A binder for this bacterial NUDIX hydrolase faces a mixed chemical problem. The site sets a cluster of acidic side chains beside exposed aromatic and aliphatic ones, with arginines among them. One small helical protein has to cover the greasy surfaces while finding partners for the charges it buries.

Target sequence: MPRDVSVTVGAHLFNLRVAAIIRRQGNVLVNRLRDQDFWFLPGGRVQEGEATREALLRELREELGAECRAHRPVFFHENFFRHDGKRFHEVCVYYDVELPPDAATLSDVSAADGGIDLEWLELTQLSSINLQPPFLPSRLQTLPLGLEHVVSRN

Starting binder, a 91-residue minibinder: QTEEEDEAELDRLDARADELFRQGRISPEQYERARRRTRKLRPYRAMVRELRRQARAEERRQGGRLSDAERARRRANLQQLEWSLLFAYVM

This is the structural model for those sequences.
Amino acid sequence: MPRDVSVTVGAHLFNLRVAAIIRRQGNVLVNRLRDQDFWFLPGGRVQEGEATREALLRELREELGAECRAHRPVFFHENFFRHDGKRFHEVCVYYDVELPPDAATLSDVSAADGGIDLEWLELTQLSSINLQPPFLPSRLQTLPLGLEHVVSRN
Amino acid sequence: QTEEEDEAELDRLDARADELFRQGRISPEQYERARRRTRKLRPYRAMVRELRRQARAEERRQGGRLSDAERARRRANLQQLEWSLLFAYVM
Repeated sequence: MPRDVSVTVGAHLFNLRVAAIIRRQGNVLVNRLRDQDFWFLPGGRVQEGEATREALLRELREELGAECRAHRPVFFHENFFRHDGKRFHEVCVYYDVELPPDAATLSDVSAADGGIDLEWLELTQLSSINLQPPFLPSRLQTLPLGLEHVVSRN
Repeated sequence: QTEEEDEAELDRLDARADELFRQGRISPEQYERARRRTRKLRPYRAMVRELRRQARAEERRQGGRLSDAERARRRANLQQLEWSLLFAYVM
């Protein structure tokens, strides 16, 4: 199995990740882990030898059972955080993604994803829910025209 | 949630994935992904239980000195950390 792009660089563990912004008819597709108080976007880790677009399409095939179309990267997000004496530096590239019209029923896909549910949320309601990371709720209804760089330190 | 409650939920998720696979409703790839996810979630749930315990203890040490806004900020920071760790260790 190919290795994830995950390396220790000095005091930091570096990870490279991707996520999908999938919008349809005023809604966005999100994940939720049952019994947690937050939502997040579908995605995963980049593996050795993959471009970020390739990694995202592989992750979405595995998660959604669908051959999506990844259009353009929209956010380049750096997330610095600490836990248990470790420091993390994660980069996540967010893509504008199109779900094919014949995609499988999401309810069965959700049940297959280890308790991580899929659901559609209204774009106009995102400010009233805990969508992670926190920069997203205000920025998904109208995506930036280019690639926007975001840094979070927490 | 207690450790017992978390383990019971993860066992139910495994049983559900097994059933869907037996019924042919999910692919072998989807099944393997589901089992991998619950396996990784077990230590993650323990991590979340400890984070929440530490946060409650810290809030008790502050007593009534925290404003509503500061309590909300601390809760939001904890939720962001829980998401960051989910992404780092499970996803």

All structures and binding effects here are computed estimates, and none has been tested by experiment. Each design is compared with the parent, the best design so far. Substituted residues always belong to the binder, and the partners they touch belong to the target unless stated otherwise.

Q: What do R33K, Q80S and E82S do? Arg33 forms salt bridges with the target's Glu59, Glu62, Glu63 and Asp113. In helix 3, Gln80 touches Gln132, Pro134 and Asn154, while Glu82 rests on Phe38.

A: Predicted binding is about the same, so the parent stays. Lys33 keeps the glutamates but loses Asp113, Ser80 hydrogen-bonds to Gln132, and Ser82 only grazes Phe38. Retaining the positive charge may be enough at position 33.

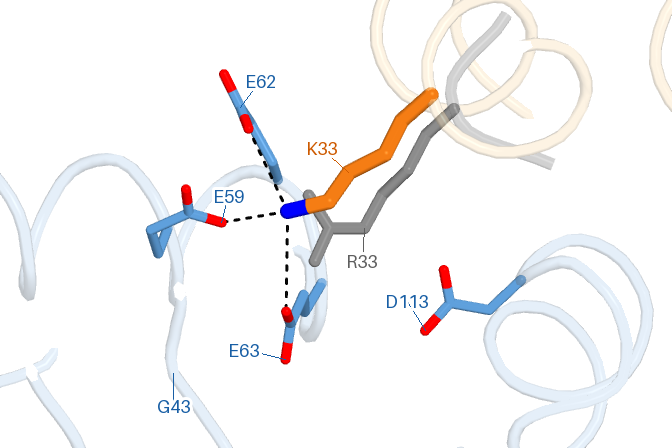
R33K beside the target's Glu59, Glu62, Glu63 and Asp113, with the old side chain gray, the new one orange and target residues blue. In every panel, a dashed line is a polar contact in that particular model; a bond that most other predictions lack is treated as absent in the text.

Q: How do L20V, M47N, R52N and L86I fare? Leu20 touches the target's Ala111, Met47 lies against His83, Arg52 hydrogen-bonds to Gln36, and Leu86 sits on Leu33, Phe38 and Phe40.

A: Predicted binding is weaker, and the design is dropped. Asn47 hydrogen-bonds to His83 and Ile86 keeps leucine's partners, but Val20 makes only glancing contact and Asn52 loses Gln36. The shorter side chains may lack the reach.

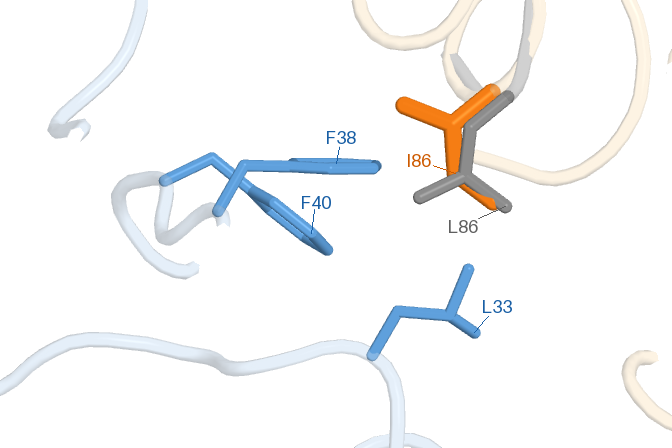
L86I with the target's Leu33, Phe38 and Phe40.

Q: What follows from E29R, Q79I and L86F? Glu29 has no steady partner, Gln79 hydrogen-bonds to the target's Asn130, and Leu86 occupies the hydrophobic patch around Phe40.

A: The set is predicted to boost binding and becomes the parent. Arg29 pairs with Glu62, Ile79 lies against Asp37, Phe38 and Asn130, and Phe86 extends its packing to Ile116. Better charge matching and fuller hydrophobic coverage are both plausible causes, and their shares cannot be separated.

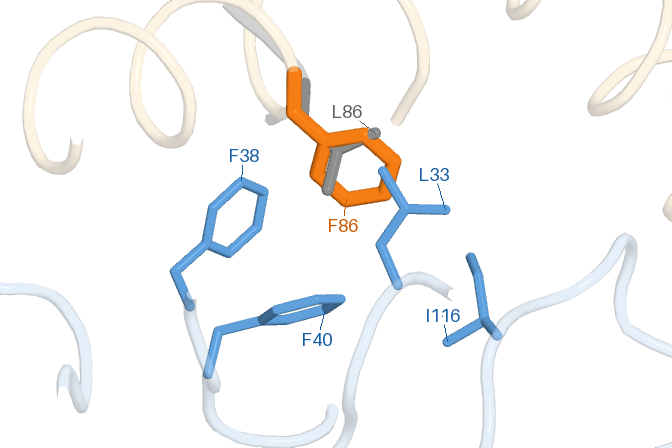
L86F with the target's Leu33, Phe38, Phe40 and Ile116.

Q: What about R33K, Y44L and F86Y? Arg33 engages the target's acidic cluster, Tyr44 brushes Leu33, Gln36 and Phe38, and Phe86 covers the hydrophobic patch.

A: These are predicted to diminish binding, and none is kept. Lys33 bridges only to Glu59 and Glu62, Leu44 has no steady contact, and Tyr86 loses Phe38 and Ile116. A hydroxyl may fit poorly in this greasy spot, although the other substitutions could contribute.

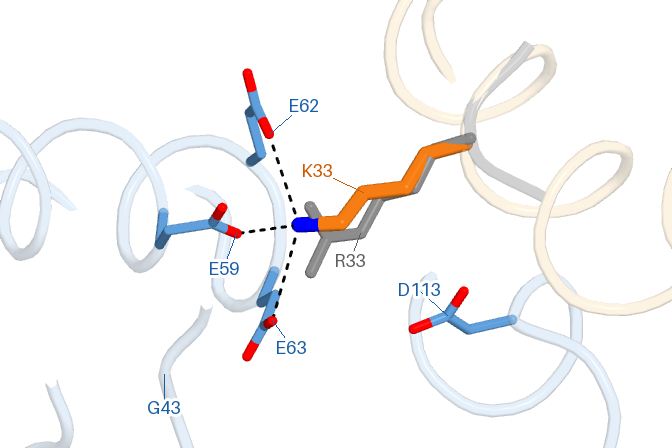
R33K with the target's Glu59, Glu62, Glu63 and Asp113.

Q: How does helix 3 respond to E82I, S84H and F87D? Glu82 touches the target's Phe38, Ser84 meets Asn79 and Phe81, and Phe87 lies against Arg17.

A: Predicted binding hardly moves, and the parent stands. Ile82 switches to Gln36, while His84 keeps serine's contacts and adds Asn154. Asp87 forms a salt bridge with Arg17 but also approaches Glu90, so repulsion may offset the attraction.

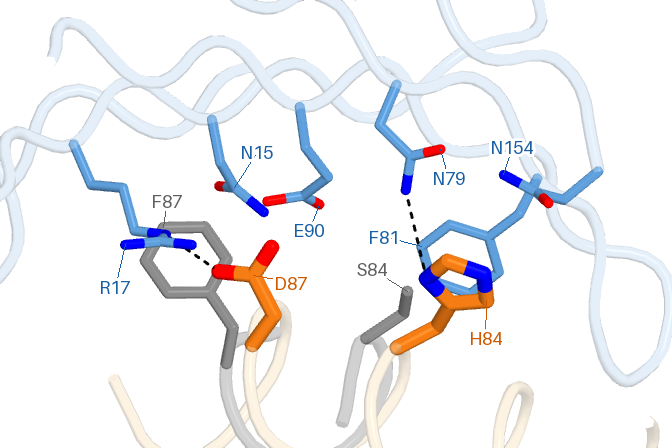
F87D and S84H with the target's Arg17, Asn79, Phe81, Glu90 and Asn154.

Q: What comes of L20A, L41F and Y44H? Leu20 rests on the target's Ala111 and Ala112, Leu41 touches Leu33, and Tyr44 skims the surface nearby.

A: The design has weaker predicted binding and is set aside. Phe41 adds Gly114 and Ile116, but neither Ala20 nor His44 holds a partner, and the binder's Arg25 loses its salt bridge to Asp108. The extra packing apparently does not outweigh the accompanying changes.

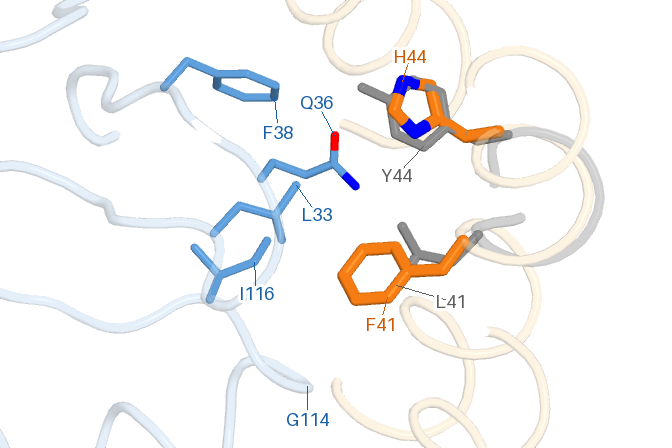
L41F and Y44H with the target's Leu33, Gln36, Phe38, Gly114 and Ile116.

Q: What is the effect of R16E, W83Y, S84D and F87A? Arg16 grazes the target's Ala111, and Trp83 packs against Phe38, Phe40, Gln132 and Pro133. Ser84 hydrogen-bonds to Asn79 beside Phe81, and Phe87 touches Arg17.

A: Predicted binding is stronger, and all four pass into the new parent. Tyr83 keeps tryptophan's partners and adds a hydrogen bond to Arg17. Asp84 and Ala87 preserve the earlier contacts, while Glu16 sits loosely near Arg34. The binder's Met91 now touches Arg17 and Phe40, perhaps using room freed at position 87. No substitution can be credited alone.

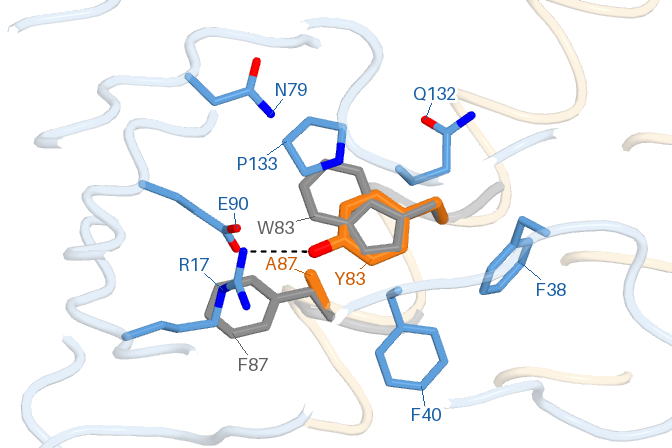
W83Y and F87A with the target's Arg17, Phe38, Phe40, Gln132 and Pro133.

Q: Where do Q54R, D84N and M91N lead? Gln54 has no steady partner, Asp84 meets the target's Asn79 and Phe81, and Met91 rests on Arg17 and Phe40.

A: With predicted binding essentially unchanged, the parent remains. Arg54 pairs with the target's Asp84, and the binder's Asn84 keeps its predecessor's contacts. Asn91 trades packing for a backbone hydrogen bond to Arg17, while Tyr83 loses its own bond to that arginine. Gains and losses may cancel.

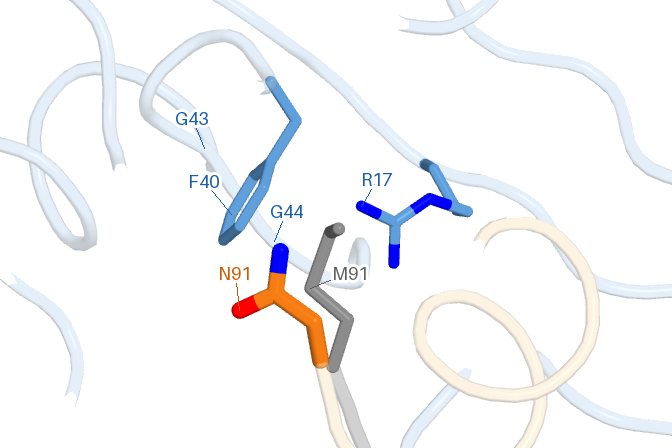
M91N with the target's Arg17 and Phe40.

Q: What happens with L41A, R75Q, Q80F and L85A? Leu41 touches the target's Leu33, Arg75 pairs with Asp37, Gln80 meets Pro134 and Asn154, and Leu85 lies against His83.

A: Predicted binding is far weaker, and the design is discarded. No reliable bound arrangement emerges, so new contacts cannot be read. Trimming both leucines, removing a charge or adding a bulky ring could each be responsible.

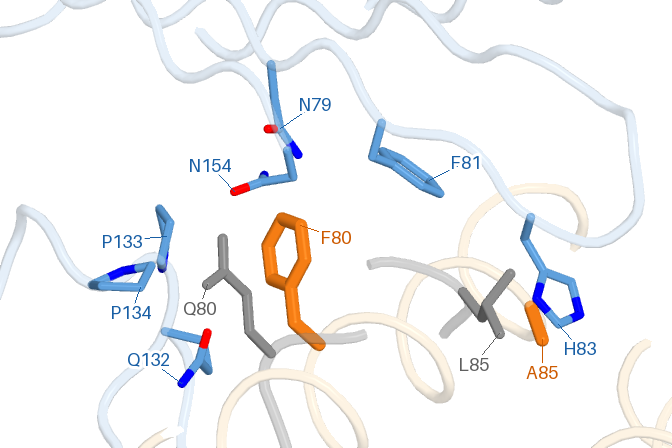
Q80F and L85A, laid onto the parent's pose, with the target's Phe81, His83, Pro134 and Asn154.

Q: And E16D, I26L and L85P? Glu16 brushes the target's Arg34 and Ala111, Ile26 touches Ala112 from a loop, and Leu85 contacts His83 from helix 3.

A: The trio is predicted to diminish binding sharply and is not kept. Again the binder cannot be placed with confidence. Proline lacks the backbone NH a helix needs, making it the likeliest cause. Both designs that replace Leu85 fare badly, suggesting that its side chain matters too.

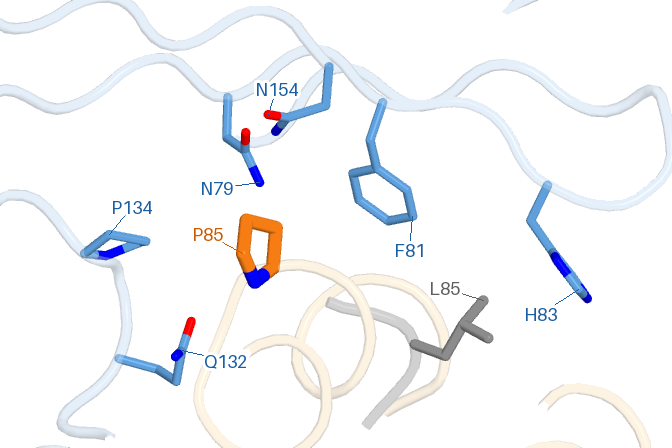
L85P, laid onto the parent's pose, with the target's Asn79, Phe81 and His83.

Q: What do Y44W, I79E, F86L and A87F bring? Tyr44 skims the target's Leu33, Gln36 and Phe38, and Ile79 touches Asp37, Phe38 and Asn130. Phe86 covers the hydrophobic patch, and Ala87 meets Arg17.

A: They give weaker predicted binding, so the parent holds. Trp44 packs against Leu33 and Phe87 adds Phe40, but Leu86 loses Leu33 and Ile116. Glu79 keeps only Asn130, and the binder's Arg75 parts from Asp37. An acid near Asp37 and thinner coverage at position 86 may both be costly.

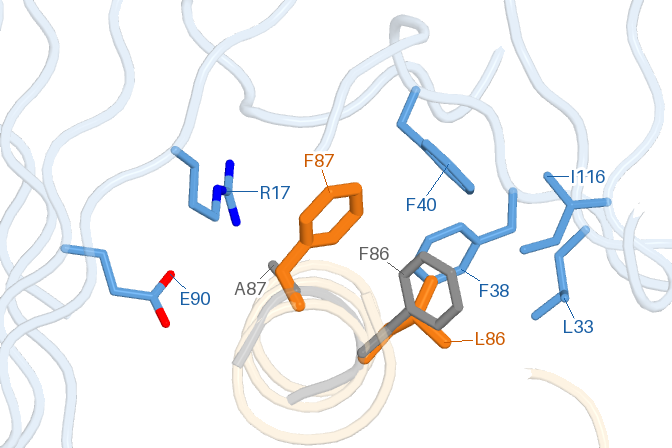
F86L and A87F with the target's Arg17, Leu33, Phe38, Phe40 and Ile116.

Q: How about T38I, Q80A, Y83W and D84N? Thr38 grazes the target's Gly114, and Gln80 meets Pro134 and Asn154. Tyr83 hydrogen-bonds to Arg17 while packing on Phe38, Phe40, Gln132 and Pro133, and Asp84 bonds to Asn79.

A: Predicted binding stays level, and the parent is retained. Ile38 packs against Gly114, Ala80 gives up glutamine's contacts, and Asn84 still bonds to Asn79. Trp83 covers much the same surface without the hydrogen bond, suggesting that either aromatic ring can serve.

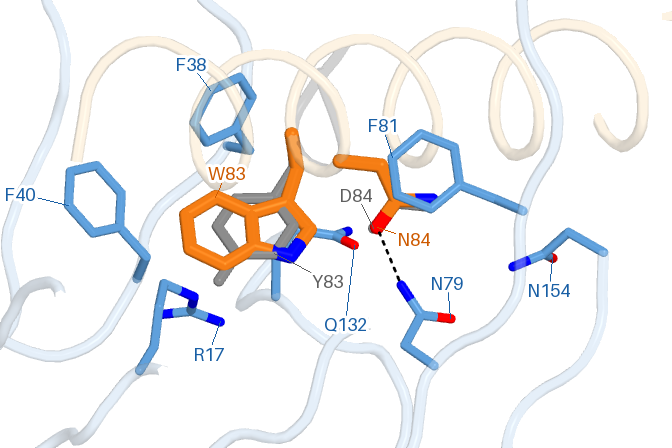
Y83W and D84N with the target's Arg17, Phe38, Phe40, Asn79 and Phe81.

Q: What results from R33P, R37L, R45E and Y89F? In helix 2, Arg33 binds the target's acidic cluster, Arg37 pairs with Asp113, and Arg45 pairs with Asp35. Tyr89 rests on Phe88.

A: Predicted binding is much weaker, and the design is abandoned. Pro33 and Glu45 have no steady partners, Leu37 only packs against Gly114 and Ile116, and Phe89 keeps Phe88. Stripping positive charge from a helix that faces acids probably hurts, and proline may also distort it.

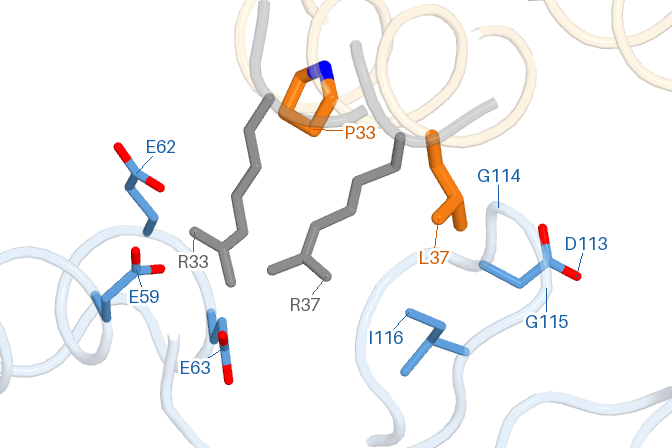
R33P and R37L with the target's Glu59, Glu62, Glu63, Asp113 and Ile116.

Q: What changes with E9A, R37Y and Y89V? Glu9 sits near the target's like-charged Asp35, Arg37 meets Asp113 and Ile116, and Tyr89 touches Phe88.

A: Little changes in predicted binding, and the parent stays. Ala9 removes the like-charge pairing, Tyr37 keeps only Ile116, and Val89 loses Phe88. The binder's Glu16 gains a salt bridge to Arg34. Arg37 seems replaceable here, perhaps because Arg33 still serves Asp113.

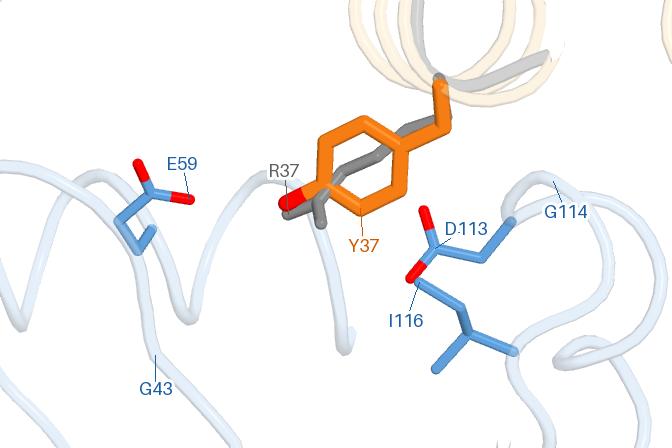
R37Y with the target's Asp113, Gly114 and Ile116.

Q: How do E9Q, Y44N and R52Q play out? Glu9 lies near the target's Asp35, Tyr44 lightly touches Leu33, Gln36 and Phe38, and Arg52 hydrogen-bonds to Gln36.

A: They are predicted to diminish binding greatly and are not carried forward. The binder shifts on the target, Gln9 and Gln52 lack steady partners, and Asn44 just brushes the target's Arg45. The few lost contacts hardly explain so large a drop. Tyr44 or Arg52 may help hold the binder's shape or position, since every design replacing either has weaker predicted binding.

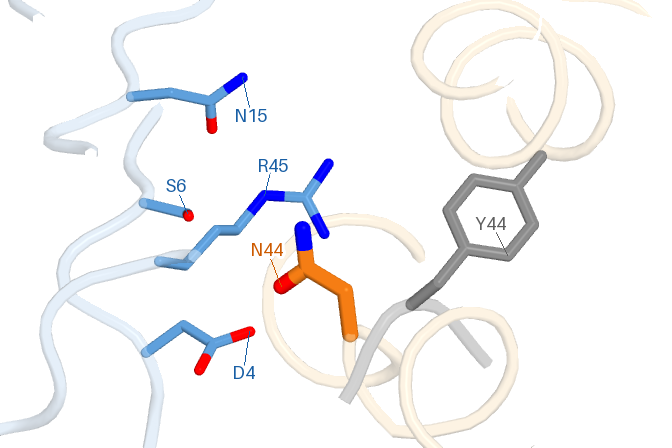
Y44N, with the parent laid onto the new pose, near the target's Asn15 and Arg45.

Q: What is the outcome of E9G, L20A and Y89F? Glu9 neighbors the target's Asp35, Leu20 now only skims Asp108, Ala111 and Ala112, and Tyr89 lies on Phe88.

A: Predicted binding is comparable, and the parent is kept. Gly9 and Ala20 make no steady contact, while Phe89 still covers Phe88. The hydroxyl at position 89 appears dispensable, and removing the acid at position 9 brings no evident benefit.

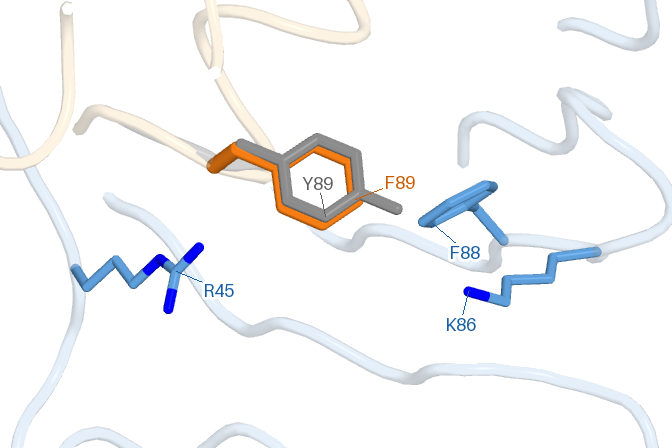
Y89F with the target's Arg45, Lys86 and Phe88.

The best design overall carries E29R, Q79I and L86F together with R16E, W83Y, S84D and F87A. Its predicted binding is far stronger than that of the starting binder, and its interface is modeled with confidence.

Final binder: QTEEEDEAELDRLDAEADELFRQGRISPRQYERARRRTRKLRPYRAMVRELRRQARAEERRQGGRLSDAERARRRANLIQLEYDLFAAYVM

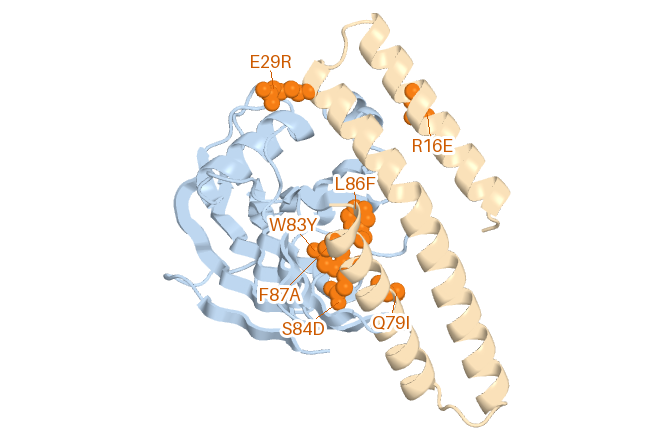
The final complex, with the target pale blue, the binder pale orange and side chains that differ from the start as orange spheres.

For this target, the predictions favor a binder whose helix 3 supplies close packing. That means phenylalanine at position 86 against the target's Leu33, Phe38, Phe40 and Ile116, tyrosine or tryptophan at 83 over Phe38 and Phe40, isoleucine at 79 beside Phe38, and leucine at 85 against His83. Position 84 accepts several polar side chains that hydrogen-bond to the target's Asn79, and alanine suffices at 87.

On helix 2, they favor positive charge facing the target's acids, notably at position 33 toward Glu59, Glu62, Glu63 and Asp113. The binder's Tyr44 and Arg52 are best retained despite their modest contacts. Because substitutions always come in groups, each preference is an inference. The predictions argue against proline in the contact helices, an acid at position 79, shrinking Leu85, and removing several of the binder's arginines at once.